# Reading a modelled interface: a minibinder against alkylhydroperoxidase

The target is alkylhydroperoxidase from Corynebacterium.

Target sequence: MSIETSKTFQAAMMAADVASRGLSTRERLIVQITASRINGCTYCIDMHTEEAEDEGIDIAPVDAREELIVRFTEMGTRLADGADDAPIDEALSVLGEEDTANLIAAVAVINAWNRVGRLAGGCSSC

Starting binder, 87 residues: DEDEEEVEKEITEMYKQVLIVIYRMVKGDEAVKEIKKATTMKELLDIVEKEENKKLKAFAEKVYRVFRKNIKQFRREYHFLKERLNQ

Predicted structure:
């Protein structure tokens, strides 16, 4: 694979992060940290935990909306566990169509970043 | 503790690489030649300012604003990707 192909993918990953920022900063960090913990991406956990600390954000869910976001993220991250579909009907009811789409985008993007972190960065001390 | 000139040079490179991707996708290989020659943020922003495709321009402007608002995070993303994928 050429160096130009690698740069293209790297730039696309940054662009995807930008494109997936429809949720509030707090909600995005809940998604990012929840998924990263499930996928075991220690670099992603550290990076987003530091961001939350810098913003003064405690990501513990505080209401039904945020608890739904956590559950949606867990189910959207663990797709192969044979669980029922992520609670899409509940998300549409509680968040509305636009924020449900924003939640799906955030979950998809962080999971892609987690794959890069796990597959390319296997050094635990890194 | 990192000097501001190095930060600016790095965010310029980050922005340049994203512009190459989105301009190539929308306008093709010829369109990225001018972007590849650019060495300053001003040159990159001038290219975006003259862009007539409204959706491409709007997204390029959004990338700039999001990078500036979240410099620490995106620099960490950039370093992470370079270190792991440029080998």
């Amino acid at each position: 694979m050429s160096i130009e192909t690698s740069k293209t993918f790297q730039a696309a990953m940054m662009a995807a992060d930008v494109a997936s920022r429809g949720l509030s900063t707090r909600e995005r960090l809940i998604v990012q940290i929840t998924a990263s913990r499930i996928n075991g991406c220690t670099y992603c956990i550290d990076m987003h935990t530091e961001e939350a600390e810098d913003e003064g954000i405690d990501i513990a869910p505080v209401d039904a909306r945020e608890e739904l976001i956590v559950r949606f993220t867990e189910m959207g991250t663990r797709l192969a566990d044979g669980a029922d579909d992520a609670p899409i009907d509940e998300a549409l009811s509680v968040l509305g169509e636009e924020d449900t789409a924003n939640l799906i985008a955030a979950v998809a993007v962080i999971n892609a970043w987690n794959r890069v972190g796990r597959l390319a960065g296997g050094c635990s001390s890194c | 503790d990192e000097d501001e000139e190095e930060v600016e040079k790095e965010i310029t490179e980050m922005y340049k690489q994203v512009l190459i991707v989105i301009y190539r996708m929308v306008k093709g290989d010829e369109a990225v030649k001018e972007i590849k020659k650019a060495t300053t943020m001003k040159e990159l922003l001038d290219i975006v300012e003259k862009e007539e495709n409204k959706k491409l321009k709007a997204f390029a402007e959004k990338v700039y604003r999001v990078f500036r608002k979240n410099i620490k995070q995106f620099r960490r993303e950039y370093h992470f990707l370079k270190e792991r994928l440029n080998q």

Everything said here about structure and binding is computed, not measured in a laboratory.

## Val63→Leu + Phe80→Ile + Leu81→Ile + Asn86→Ser

Val63, in the binder's helix 4, rests against the target's Val18. In helix 5, Phe80 meets the target's Tyr43, Val116 and Gly117, while Leu81 meets Gln10 and Trp113. Asn86, in the closing loop, touches the target's Ile3.

By the model's reckoning, this variant is a much weaker binder than the starting design, which remains the best design so far. Leu63 and Ile80 keep their predecessors' neighbours. Ile81 holds Gln10 but trades Trp113 for Val116 and Ala120, and Ser86 has no steady partner. Losing the aromatic ring at 80 may hurt, but four mutations arrive together and none can be blamed alone.

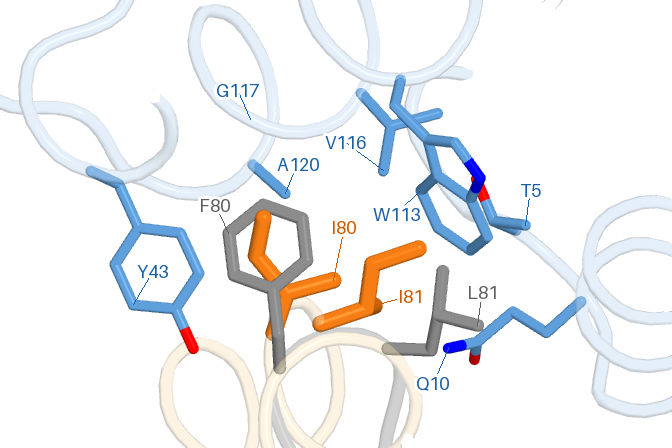
Phe80→Ile and Leu81→Ile beside the target's Tyr43, Trp113 and Val116, with the old side chains in gray, the new ones in orange and the target's residues in blue. Dashes in these pictures mark polar contacts in a single prediction; the text follows the consensus of the predictions, so the two can differ.

## Asn86→Gly + Gln87→Asn

Both positions lie in the loop that ends the binder. Asn86 touches the target's Ile3; Gln87 has no steady contact.

On this prediction, the pair would make binding stronger, so both mutations are carried forward. The new contacts are modest: Gly86 lies lightly near the target's Ser6 and Gln10, and Asn87 near Ile3. Nearby, the binder's Leu85 gains the target's Val116. Glycine's flexibility may let the chain end settle better, though such faint contacts don't fully explain the gain.

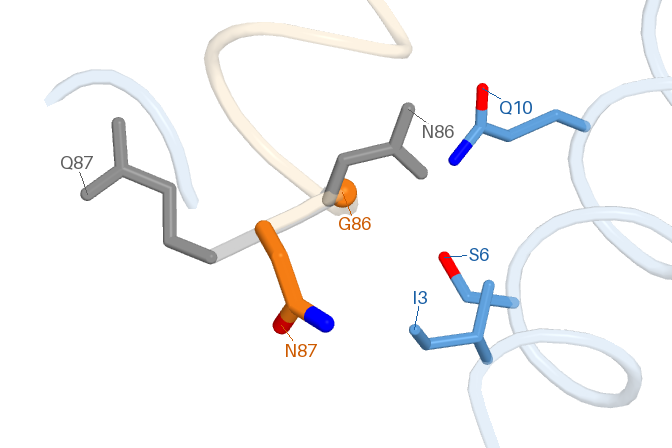
Asn86→Gly and Gln87→Asn near the target's Ile3, Ser6 and Gln10.

## Gln73→Thr + Phe74→Met + Glu77→Lys + Tyr78→Trp

All four positions are in helix 5. Gln73 hydrogen-bonds to the target's Arg21, and Phe74 lies against Asp17, Val18 and Arg21. Glu77 touches Met47 and Trp113 but sits near Asp17, which is also negative. Tyr78 rests on Met14.

For this quartet, predicted binding to the target is higher, and all four mutations join the best design so far. Thr73 now touches Glu51, and Met74 touches Met14. Lys77 forms a salt bridge with Asp17 and also reaches Met14, Met47 and Trp113, despite having positive Arg21 close by. Trp78 covers Gln10 and Met14, and its backbone hydrogen-bonds to Gln10. Replacing repulsion with attraction at Asp17 is a plausible contributor, but the four effects are not separated.

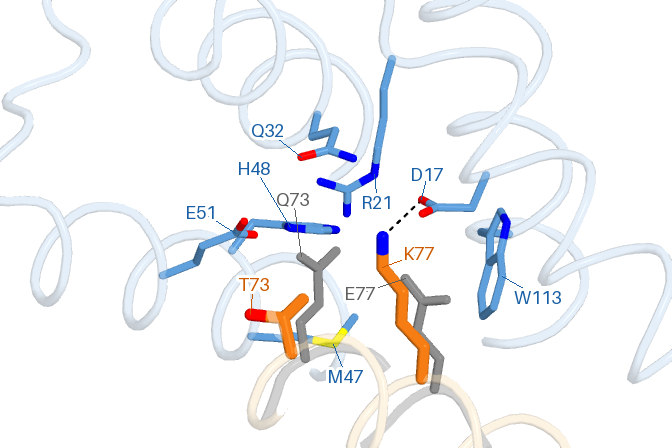
Glu77→Lys and Gln73→Thr beside the target's Asp17, Arg21, Glu51 and Trp113.

## Thr73→Val + Phe80→Asn

Thr73 touches the target's Glu51. Phe80 now sits among Tyr43, Trp113, Val116 and Gly117.

Against the target, this variant is predicted to perform worse than the best design so far, which stays unchanged. Val73 still meets Glu51, but Asn80 keeps only Tyr43. A small, polar side chain probably fills this largely hydrophobic site poorly.

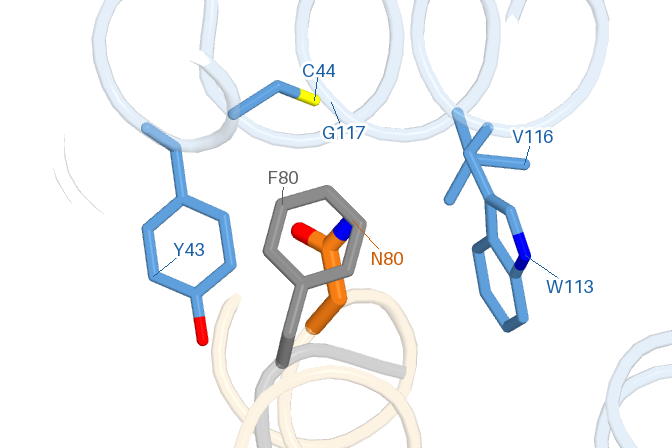
Phe80→Asn beside the target's Tyr43, Trp113, Val116 and Gly117.

## Phe59→Trp + Val66→Ala

Both residues are in helix 4. Phe59 lies against the target's Ala15, Val18 and Ala19; Val66 touches Val18 and Arg21.

By the model's reckoning, the double variant is a weaker binder than the best design so far, and neither mutation is kept. Trp59 makes only faint contact with Ala15 and Ala19, while Ala66 keeps Val18 and loses Arg21. Tryptophan may be too bulky for position 59, though the shortened residue 66 could contribute too.

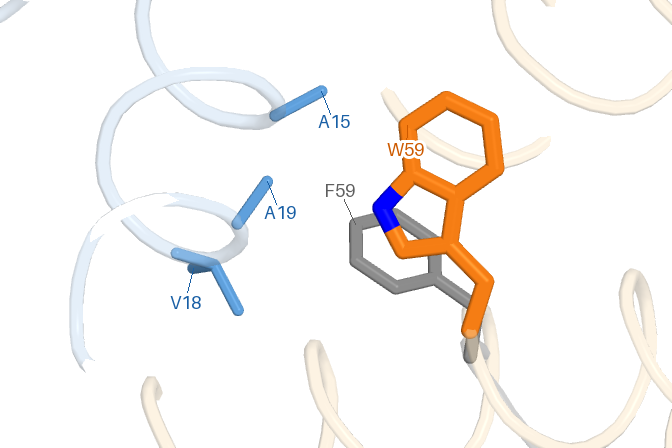
Phe59→Trp beside the target's Ala15, Val18 and Ala19.

## Val63→Thr + Phe67→Lys + Leu81→Ile + Arg84→Asn

In helix 4, Val63 rests on the target's Val18 and Phe67 on Met14. In helix 5, Leu81 is surrounded by Gln10, Met13, Met14 and Trp113, and Arg84 lies along Val116 and Ala120.

On this prediction, the four mutations together would make binding much weaker; the best design so far stands. Thr63 keeps Val18, but Lys67 has only a weak brush with Met14. Ile81 leaves all four neighbours for a slight contact with Ser2, and Asn84 meets Tyr43 instead. The loss of hydrophobic contact around 81 is a likely factor, not an isolated one.

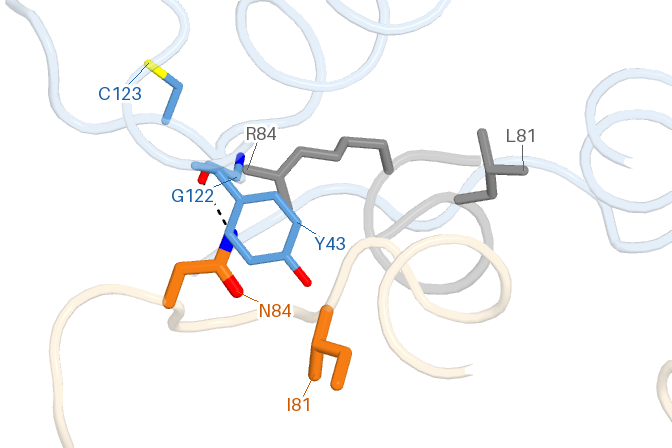
Leu81→Ile and Arg84→Asn near the target's Tyr43, Gly122 and Cys123, with the old binder laid onto the new pose.

## Met14→Phe + Val21→Ser + Val66→Asp + Lys82→Ile

In helix 1, the binder's Met14 lightly meets the target's own Met14, and Val21 rests on Thr8, Ala11 and Ala12. Val66, in helix 4, touches Val18 and Arg21; Lys82, in helix 5, grazes Gln10.

For this combination, predicted binding to the target is much lower, and nothing is carried forward. Phe14 finds no steady partner, Ser21 only skims its old neighbours, and Asp66 keeps Val18 but not Arg21. Ile82 is little changed. Swapping valine for smaller, polar serine beside the two alanines probably costs hydrophobic contact.

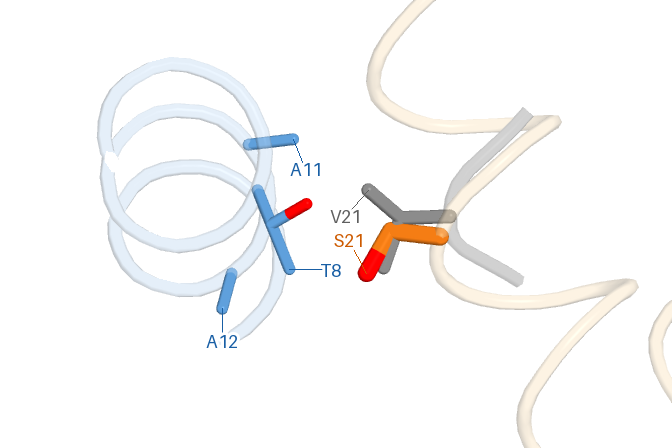
Val21→Ser beside the target's Thr8, Ala11 and Ala12.

## Val18→Asn + Phe59→Tyr + Leu81→Met + Asn87→Ser

The binder's Val18, in helix 1, rests on the target's Ala11. Phe59 meets Ala15, Val18 and Ala19, and Leu81 meets Gln10, Met13, Met14 and Trp113. Asn87 now hydrogen-bonds to Ser6 and Gln10 and also touches Lys7.

Against the target, this variant is predicted to perform much worse than the best design so far, which is retained. Tyr59 gains a side-chain hydrogen bond to the backbone of Ala15, and Met81 stays well surrounded, adding Phe9 and Val116 while losing Met14. Asn18, however, makes only loose contacts, and Ser87 makes none. The lost hydrogen bonds at 87 may outweigh the gain at 59.

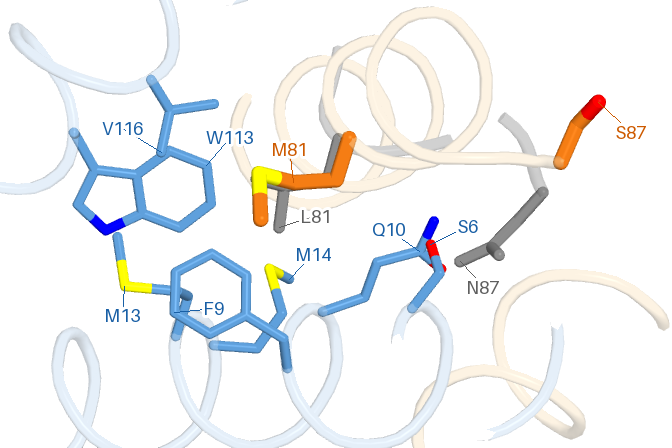
Leu81→Met and Asn87→Ser beside the target's Ser6, Gln10, Met13 and Trp113.

## Lys62→Leu + Phe67→Ser

Both positions are in helix 4: Lys62 lies against the target's Val18, and Phe67 against Met14.

By the model's reckoning, this variant is about as good a binder as the best design so far; without a gain, neither mutation is adopted. Leu62 still covers Val18, while Ser67 loses Met14. The binder's Asn70 gains hydrogen bonds to Arg21 and Glu51, which may offset that loss.

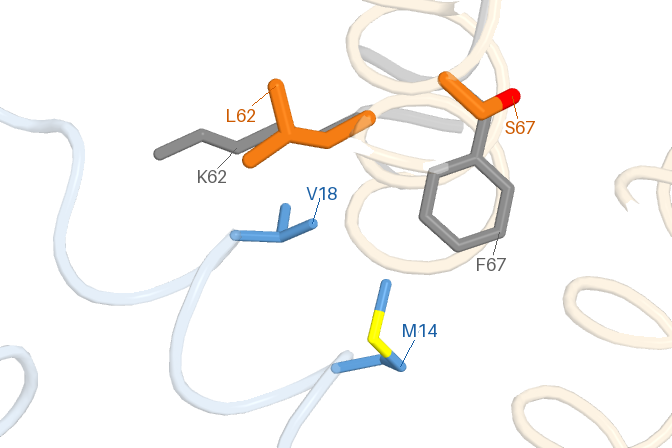
Lys62→Leu and Phe67→Ser beside the target's Met14 and Val18.

## Val21→Leu + Val66→Asp + Phe67→Trp + Trp78→Asn

Val21 touches the target's Thr8, Ala11 and Ala12; Val66 touches Val18 and Arg21; Phe67 touches Met14. Trp78 covers Gln10 and Met14, with a backbone hydrogen bond to Gln10.

On this prediction, the set would make binding weaker, and the best design so far does not change. Leu21 keeps both alanines but not Thr8, and Trp67 keeps Met14. Asp66 retains just traces of its contacts, and Asn78 has only a slight one with Met14. Replacing a large aromatic with a small polar residue at 78 is a likely cost, though not the only candidate.

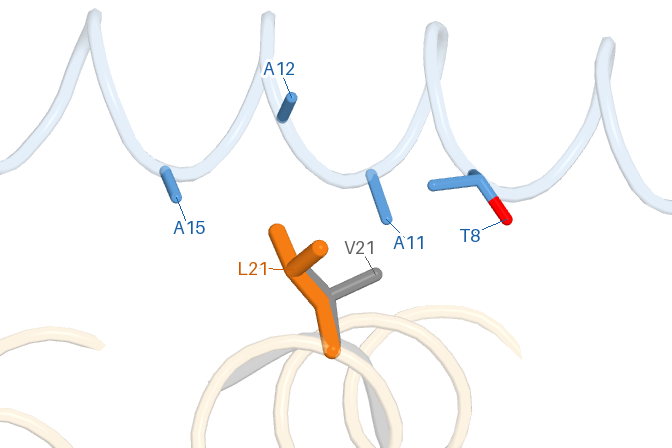
Val21→Leu beside the target's Thr8, Ala11, Ala12 and Ala15.

## Thr73→Arg + Leu81→Thr

Thr73 touches the target's Glu51, and Leu81 sits among Gln10, Met13, Met14 and Trp113.

For this pair, predicted binding to the target is much lower, so both are dropped. Arg73 gains salt bridges with Glu51 and Asp54, yet Thr81 keeps only Gln10. The added charge pairing apparently does not repay the lost hydrophobic contact.

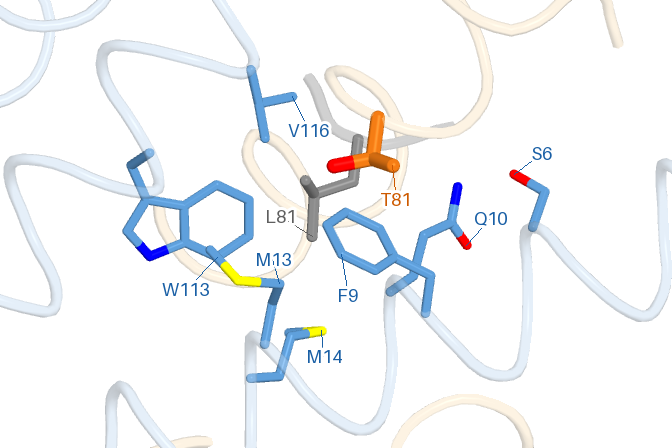
Leu81→Thr beside the target's Gln10, Met13, Met14 and Trp113.

## Phe67→Thr + Leu81→Phe

Phe67 rests on the target's Met14; Leu81 has the same four neighbours as before.

Against the target, this variant is predicted to perform worse than the best design so far, which remains in place. Thr67 has no steady contact. Phe81 holds Gln10 and gains Phe9, but loses Met13, Met14 and Trp113. The larger ring may not fit where leucine does.

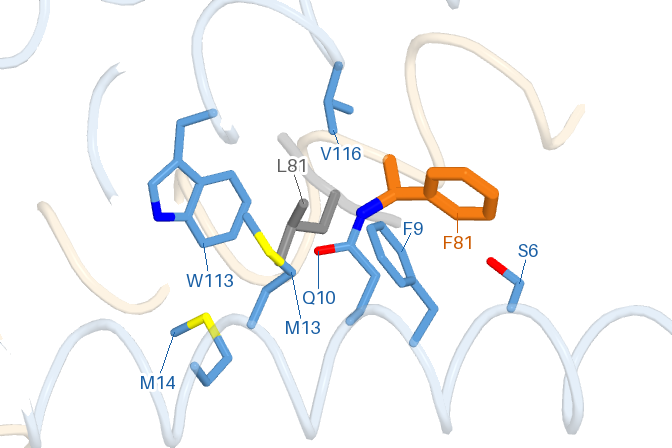
Leu81→Phe beside the target's Phe9, Gln10, Met13 and Trp113.

## Met14→Phe + Lys72→Ser + Arg76→His + Asn87→Glu

The binder's Met14 is only lightly engaged. In helix 5, Lys72 forms salt bridges with the target's Glu50 and Asp54. Arg76 pairs with Glu50, touches Met47 and hydrogen-bonds to Tyr43 through its backbone. Asn87 hydrogen-bonds to Ser6 and Gln10.

By the model's reckoning, this variant is a much weaker binder than the best design so far, and no mutation is kept. Phe14 and Ser72 have no steady contacts. His76 keeps Met47 and the backbone bond but loses Glu50, while Glu87 gains a salt bridge with Lys7. Giving up the charge pairs with Glu50 and Asp54 is the likeliest cost.

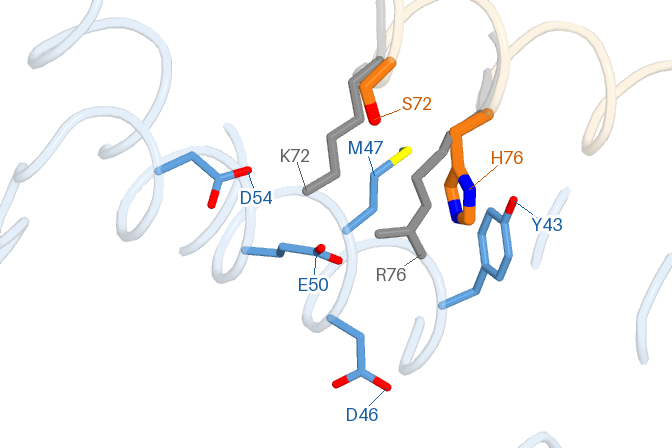
Arg76→His and Lys72→Ser beside the target's Tyr43, Met47, Glu50 and Asp54.

## Met74→Phe + Arg84→Gln

Met74 touches the target's Met14; Arg84 lies along Val116 and Ala120.

On this prediction, the pair would make binding weaker, and the best design so far is unaltered. Phe74 actually touches more, reaching Met14, Asp17, Val18 and Arg21, while Gln84 keeps only Ala120. The contacts don't clearly explain the result.

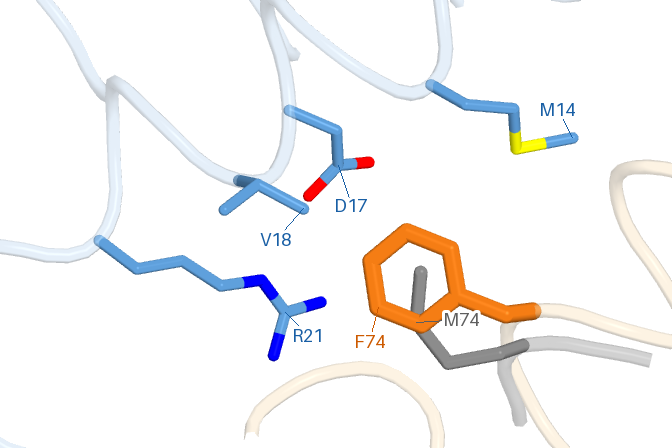
Met74→Phe beside the target's Met14, Asp17, Val18 and Arg21.

## Lys62→Asp + Val66→Ala + Leu81→Asp + Asn87→Glu

Lys62 rests on the target's Val18, and Val66 on Val18 and Arg21. Leu81 meets Gln10, Met13, Met14 and Trp113; Asn87 hydrogen-bonds to Ser6 and Gln10.

For this group, predicted binding to the target is lower, and all four mutations are set aside. Asp62 and Asp81 keep only traces of contact, with Val18 and Gln10 respectively. Ala66 retains Val18 alone, and Glu87 has no steady partner. A negative charge at 81 is probably unwelcome among hydrophobic neighbours.

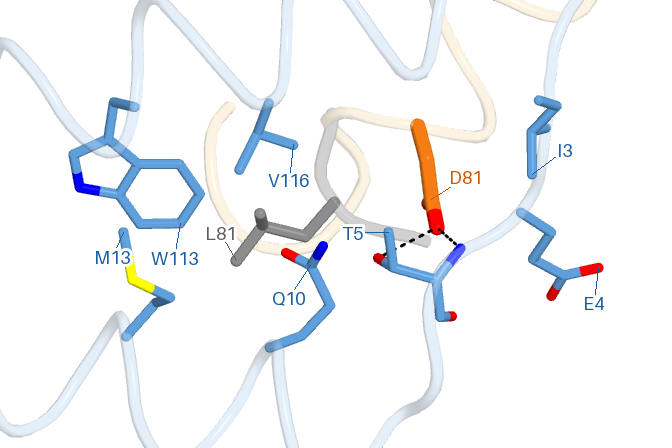
Leu81→Asp near the target's Gln10, Met13, Trp113 and Val116.

## Phe67→Trp + Phe80→His

Phe67 rests on the target's Met14, and Phe80 sits among Tyr43, Trp113, Val116 and Gly117.

Against the target, this variant is predicted to perform much worse than the best design so far. Trp67 keeps Met14; His80 keeps Tyr43 and Trp113 but loses Val116 and Gly117. Histidine is smaller and more polar than phenylalanine, which may suit this site less.

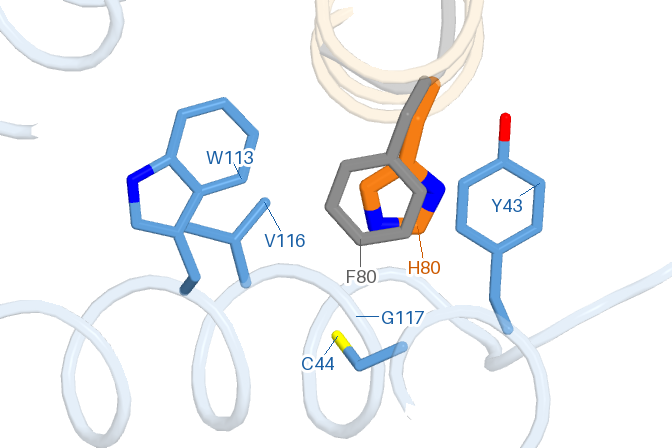
Phe80→His beside the target's Tyr43, Trp113, Val116 and Gly117.

## The overall best design

The overall best is the starting design plus Asn86→Gly, Gln87→Asn, Gln73→Thr, Phe74→Met, Glu77→Lys and Tyr78→Trp. It is predicted to bind far better than the start.

Final binder sequence: DEDEEEVEKEITEMYKQVLIVIYRMVKGDEAVKEIKKATTMKELLDIVEKEENKKLKAFAEKVYRVFRKNIKTMRRKWHFLKERLGN

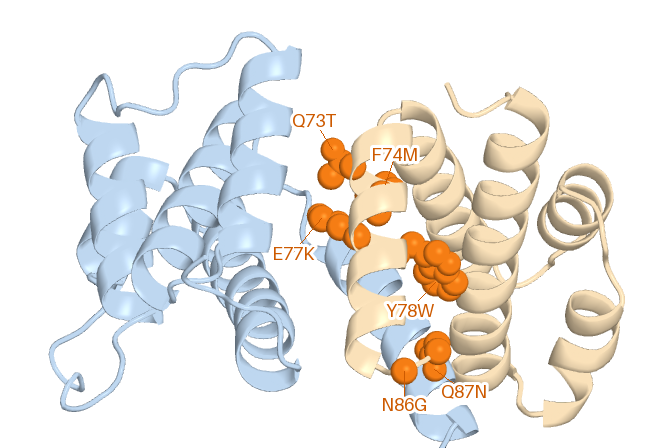
The whole final complex, with the target in pale blue, the binder in pale orange and the side chains that differ from the start shown as orange spheres.

## What this target wants from a binder

The predictions favor a helix 5 that combines hydrophobic and charged contacts. Phe80 and Leu81 carry its hydrophobic part: every replacement tried at either position comes with weaker predicted binding, always alongside other mutations. Keep an aromatic phenylalanine at 80 and leucine at 81; avoid small or polar substitutes, and don't assume that a similar or larger hydrophobic residue will do.

On the charged side, positive residues at 72, 76 and 77 suit the target's Glu50, Asp54 and Asp17. Trp78 offers broad contact with Gln10 and Met14. Threonine at 73 and methionine at 74 belong to the improved set, but their own shares are unknown.

Helices 1 and 4 favor compact hydrophobic residues at 18, 21 and 66, and phenylalanine at 59, against the target's Ala11, Ala15 and Val18. Positions 62 and 67 look more forgiving, since Lys62→Leu with Phe67→Ser costs little. At the chain's end, Gly86 and Asn87 are favored as a pair, and both serine and glutamate at 87 appear only in weaker variants.

The broadest caution is that extra contacts, even salt bridges, do not guarantee stronger predicted binding if the hydrophobic center is disturbed.